# Side-chain replacements in a minibinder against a Rho-binding antiterminator

The starting design is a helical minibinder of 85 residues that lays its second and third helices against the Rho-binding antiterminator from Xanthomonadales.

Target sequence: MAGMVLKHLYHARGSDGNDYEIHVYVEPASHENAHIERLAKVCLADGGELEVLSKRHYRIVASGVTLEAHDADAI

Starting binder: SRKRRARRKIERLLDQTRRLFSQVSDEEAKRELQFLMDELYYLLNKLDGVGDGVRSNYDRAVLGDIENKAREIRRDFERIRRRFQ

Computed backbone of the complex, before any changes:
Amino acid sequence: MAGMVLKHLYHARGSDGNDYEIHVYVEPASHENAHIERLAKVCLADGGELEVLSKRHYRIVASGVTLEAHDADAI
Amino acid sequence: SRKRRARRKIERLLDQTRRLFSQVSDEEAKRELQFLMDELYYLLNKLDGVGDGVRSNYDRAVLGDIENKAREIRRDFERIRRRFQ
């Protein structure tokens, strides 16, 4: 967890009708790969674990709720 | 172009990773494959920021890093796949 930086925040609608925030954390670019950050974690705002189903579509592991991100540029 | 070739390689790997994810039942393997898919979507996002002509030194360096990371992900994918062959 040390060195992680919140890079992106996406808004999503769940299959349960609730709104969620999806957070993308990165580690800083390293000496070996100085020009791109390294992906560290994709999760809910509360840290909840997600599975990627397809672009902009996820599942919350704990509950099974599926999410569709509103943002066109979402992962 | 180099950018287009990189995109095709990443998209092909993503398709292969999604397919394997759907085929395996091992939870640890599924978590590993999930992270690879997250990484591949992230690389596609970064690739979209590279200029189409790859004309600047910065764009070339970023594309090179993307290509290197994609090769790392390919190797990780192949290692996982071999466990289920």

Helix 2 crosses the target's strand residues E51, V52 and S54 and reaches its L39 and C-terminal tail. Helix 3 rests on the target loop from N33 to I36. All structures and effects on binding here come from computation, not experiment. Each mutant is compared with the baseline, the best design up to that point.

## K69→V

The predicted effect of K69→V is favorable for binding. On helix 3, lysine only grazes target I36, whereas valine sits against target N33, I36 and R38. Binder E39 and E72 also gain salt bridges to that arginine. Removing a positive charge beside it, while supplying a compact nonpolar surface, plausibly explains the gain. V69 joins the baseline.

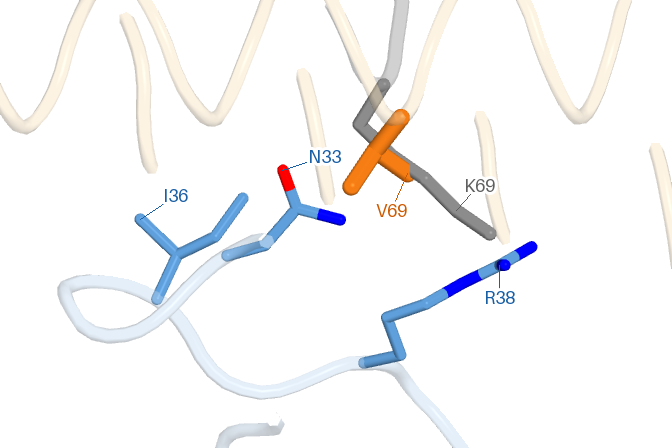
K69→V, with the old side chain gray, the new one orange, and target N33, I36 and R38 blue. Each close-up shows one of several predicted models, with close polar atoms joined by dashes; only those that persist from model to model count as bonds in the text.

## D65→S

With D65→S, the modelled association seems to deteriorate. This helix 3 aspartate lies against target N33, H35 and I36, hydrogen bonding to the backbone of A34 and H35 and to the H35 side chain. Serine still touches H35 and I36 but makes none of these bonds, probably because its short hydroxyl cannot stand in for a carboxylate.

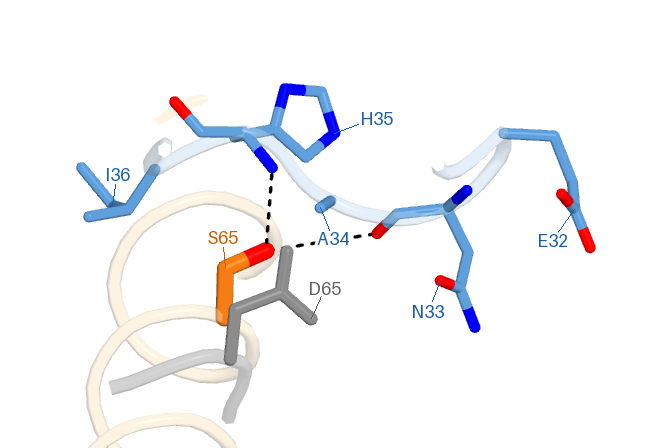
D65→S beside the target loop from E32 to I36.

## D65→G

Once D65→G is in the sequence, affinity is expected to be lower. Glycine merely brushes target N33 and I36, and the hydrogen bonds disappear again. As with serine, binder V69 also loses contact with target I36. Both mutants suggest that aspartate holds this loop against helix 3, and D65 stays.

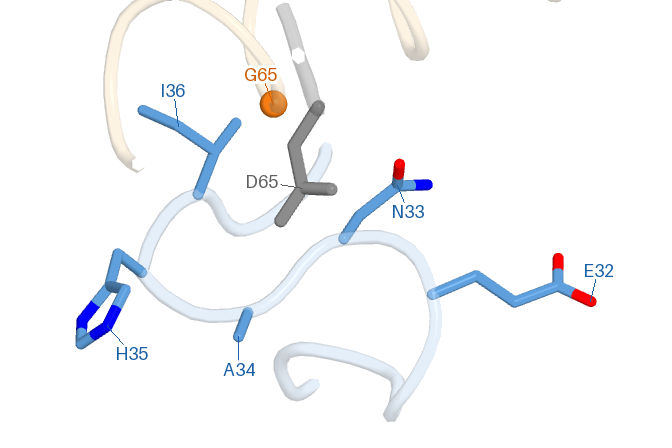
D65→G with target N33, A34, H35 and I36.

## D38→A

In this model, D38→A appears to leave the binder better at binding the target. Alanine on helix 2 still touches target V52, though it gives up aspartate's hydrogen bond to that residue's backbone. Among other shifts, binder N45 gains a bond to the backbone of target I75. Partly burying a charge against valine may cost more than one hydrogen bond repays. A38 is carried forward.

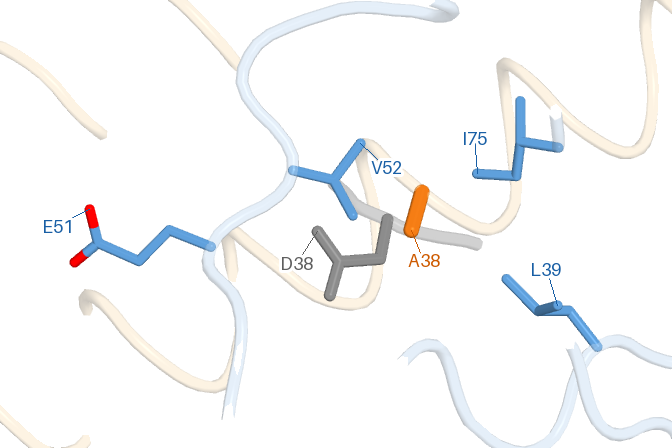
D38→A among target L39, E51, V52 and I75.

## R18→V

According to the prediction, the R18→V mutant binds much like the baseline. Arginine reaches from helix 1 to hydrogen bond with the backbone of target L53, while valine makes no lasting contact. The bond seems to be worth little, perhaps because it requires pinning down a long, flexible side chain. R18 stays.

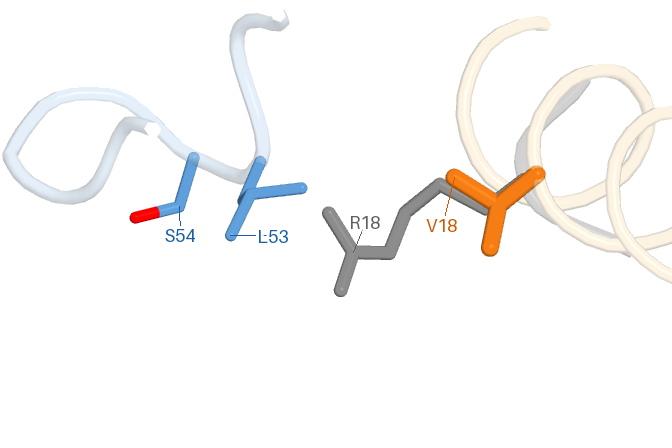
R18→V near target L53 and S54.

## Q34→N

For Q34→N, the computed effect on binding is favorable. Both amides, on helix 2, lie against target E51 and V52 and bond to the V52 backbone, but asparagine also bonds to the backbone of target L50. Binder R31 and Y41 gain contacts with target E49 and V52, respectively, while binder A38 loses its contact with V52. Being one methylene shorter may help the amide fit this strand. N34 enters the baseline.

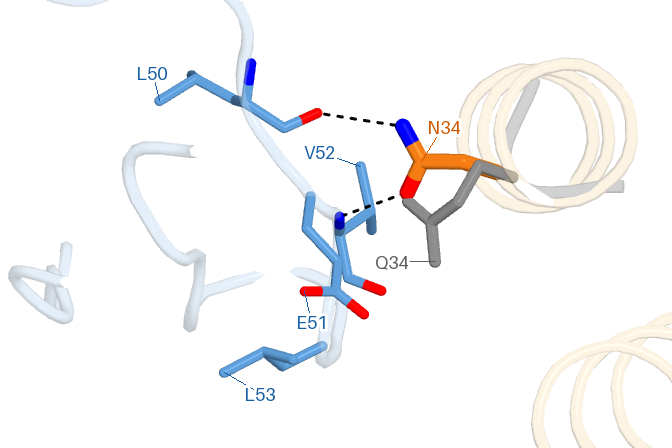
Q34→N along the target strand from L50 to L53.

## N45→F

With N45→F, the predicted association seems to hold. This helix 2 asparagine hydrogen bonds to target K55 and to the backbone of target A74 and I75. Phenylalanine instead leans on target D73 and I75, so the ring's packing may offset the lost bonds. The baseline keeps N45.

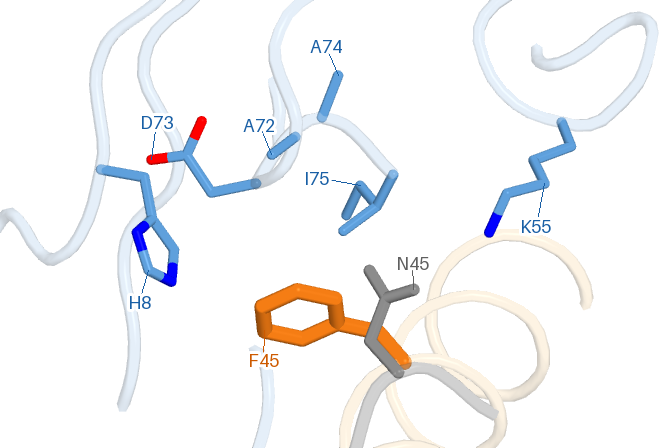
N45→F with target K55, D73, A74 and I75.

## N45→K

Once N45→K is in place, computed affinity is essentially unchanged. Lysine trades asparagine's hydrogen bonds for one to the backbone of target A72. The target's tail apparently accommodates quite different neighbors, and the replacement is not kept.

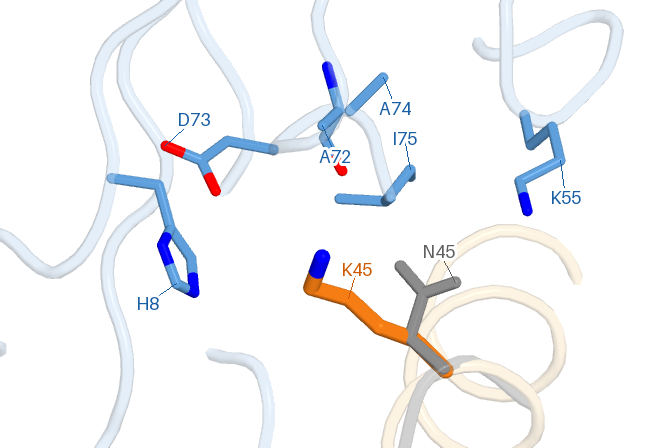
N45→K beside target K55 and the tail from A72 to I75.

## N34→V

In this model, N34→V appears to leave the binder far worse at binding the target. Valine touches only target E51, losing the packing against V52 and the backbone bonds to L50 and V52. Its branched, nonpolar side chain cannot hydrogen bond, which likely leaves the strand's polar groups without a partner. N34 stays.

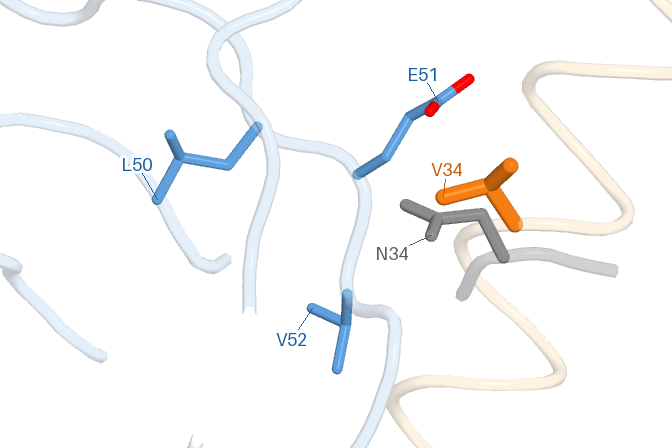
N34→V facing target L50, E51 and V52.

## F21→L

The F21→L mutant is predicted to bind about as well as the baseline. Phenylalanine on helix 1 touches target E51, while the smaller leucine has no persistent contact. Binder N34 also loses its bond to target L50, so that bond alone is unlikely to explain asparagine's advantage over glutamine. F21 is retained.

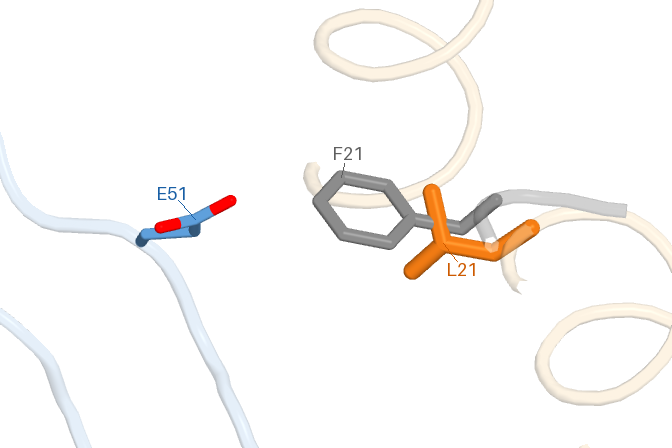
F21→L near target E51.

## Y58→V

The predicted effect of Y58→V is neutral for binding. The tyrosine on helix 3 rests against target H35, and valine loses that contact with no other change. This ring-to-ring contact therefore seems to contribute little. The baseline keeps Y58.

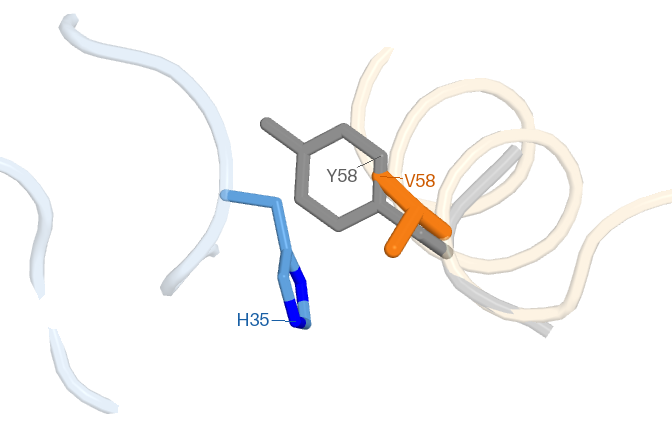
Y58→V beside target H35.

## V62→T

With V62→T, the modelled association seems to stay level. Valine on helix 3 only skims target H35 and I36, and the similarly sized but polar threonine makes no stable contact. There is probably little packing to lose here, and V62 remains.

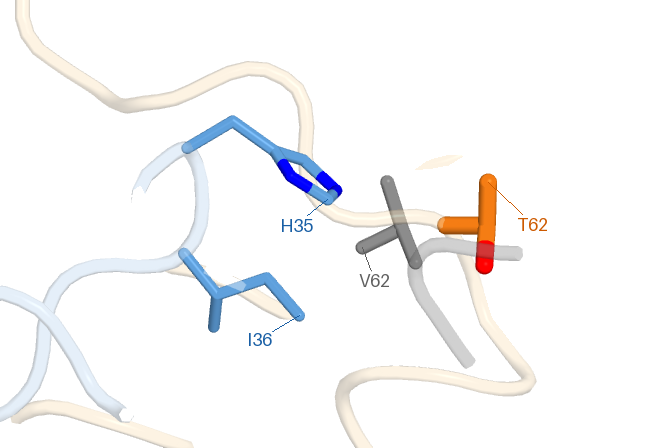
V62→T next to target H35 and I36.

## V69→L

Once V69→L is in the sequence, affinity is expected to be about the same. Leucine keeps valine's contacts with target I36 and R38 and adds target N33, while binder K46 loses its salt bridge to target E37. Either aliphatic side chain seems to suit this site, with no net reward for extra size. V69 stays.

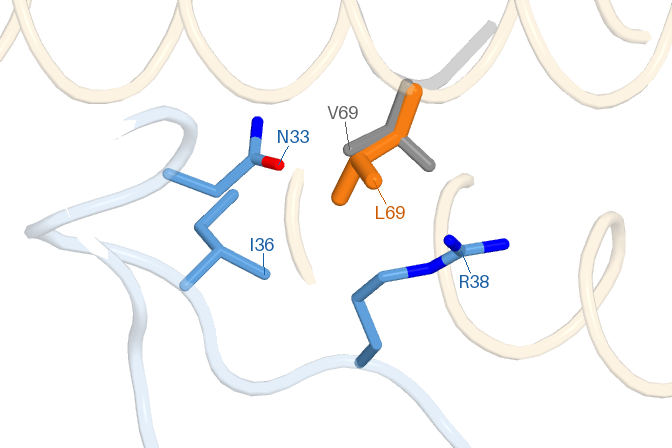
V69→L with target N33, I36 and R38.

## E72→Q

In this model, E72→Q appears to leave the binder no better or worse at binding. Glutamate on helix 3 forms a salt bridge with target R38 but also sits near the negative target E32. Glutamine hydrogen bonds to R38 without carrying a charge, so the lost attraction and relieved repulsion may cancel. E72 is retained.

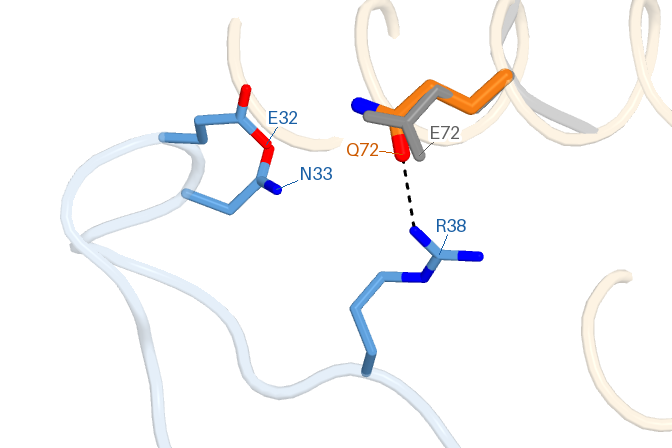
E72→Q near target E32, N33 and R38.

## F35→L

According to the prediction, the F35→L mutant binds on a par with the baseline. Both side chains cover target L39 and A40 from helix 2. This patch appears to accept a nonpolar partner whether or not it is aromatic. F35 stays.

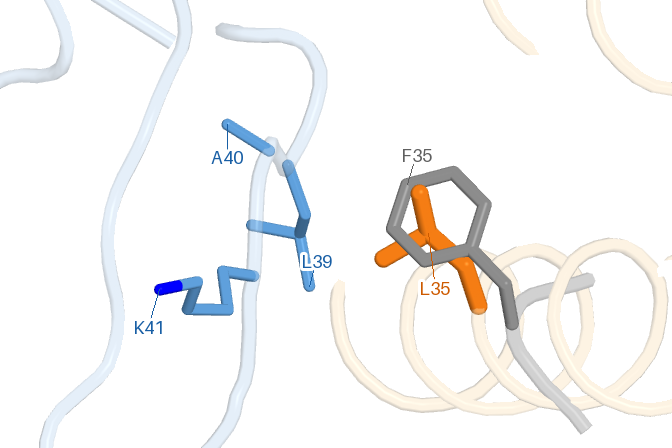
F35→L over target L39, A40 and K41.

## N45→S

For N45→S, the computed effect on binding is neutral. Serine gives up the bonds to target K55, A74 and I75 and finds no steady partner. Since phenylalanine and lysine are tolerated too, the simplest reading is that this position adds little overall, despite asparagine's hydrogen bonds. The baseline is unchanged.

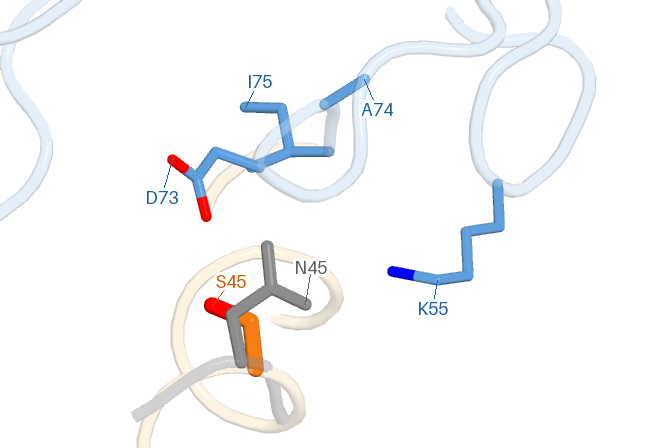
N45→S near target K55, D73, A74 and I75.

## I66→M

With I66→M, the predicted association seems to hold steady. Methionine on helix 3 lies against target I36 as isoleucine does, suggesting that a flexible nonpolar chain serves as well as a branched one. Binder N34 again loses its bond to target L50, and binder K46 its salt bridge to target E37, at no evident cost. I66 stays.

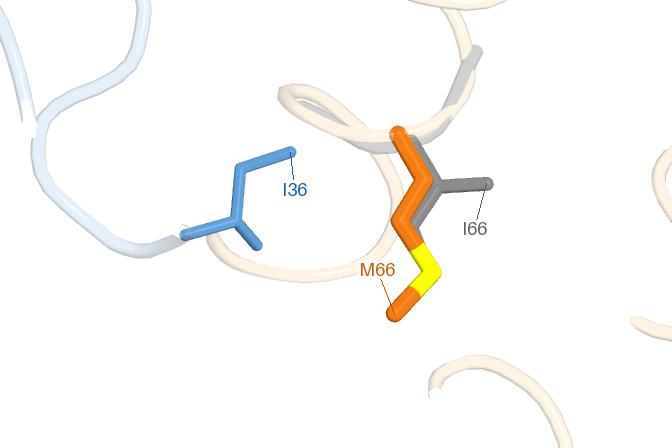
I66→M against target I36.

## What the target wants from a binder

The best design combines K69→V, D38→A and Q34→N. It is predicted to bind far better than the start, and its interface is modelled with confidence.

Final binder: SRKRRARRKIERLLDQTRRLFSQVSDEEAKRELNFLMAELYYLLNKLDGVGDGVRSNYDRAVLGDIENVAREIRRDFERIRRRFQ

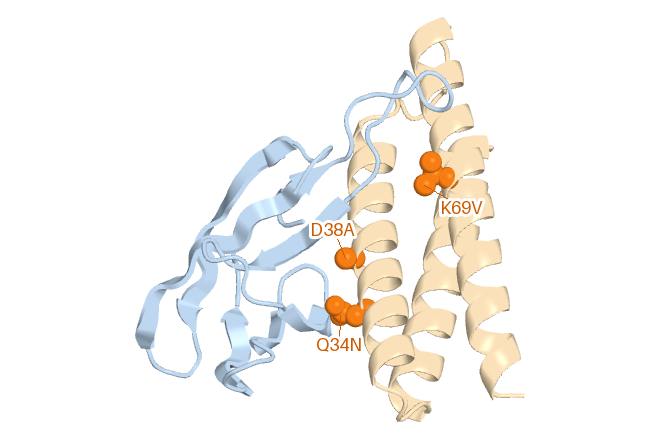
The final complex, with the target pale blue, the binder pale orange, and binder N34, A38 and V69 as orange spheres.

The predictions favor two polar anchors on the binder that hydrogen bond to the target's backbone. Position 34 needs an amide against the target strand at L50 to V52, with asparagine ahead of glutamine. Position 65 does best with aspartate at the target's H35 loop. Alongside these anchors, the predictions favor nonpolar residues: alanine at 38, near target V52, and valine or leucine at 69, against target I36 and R38.

Binder positions 35 and 66 accept the nonpolar alternatives tried, and 18, 21, 45, 58, 62 and 72 tolerate their individual replacements, so a visible contact need not be an important one. The choices to avoid, as modelled, are valine at 34 above all, serine or glycine at 65, aspartate at 38 and lysine at 69.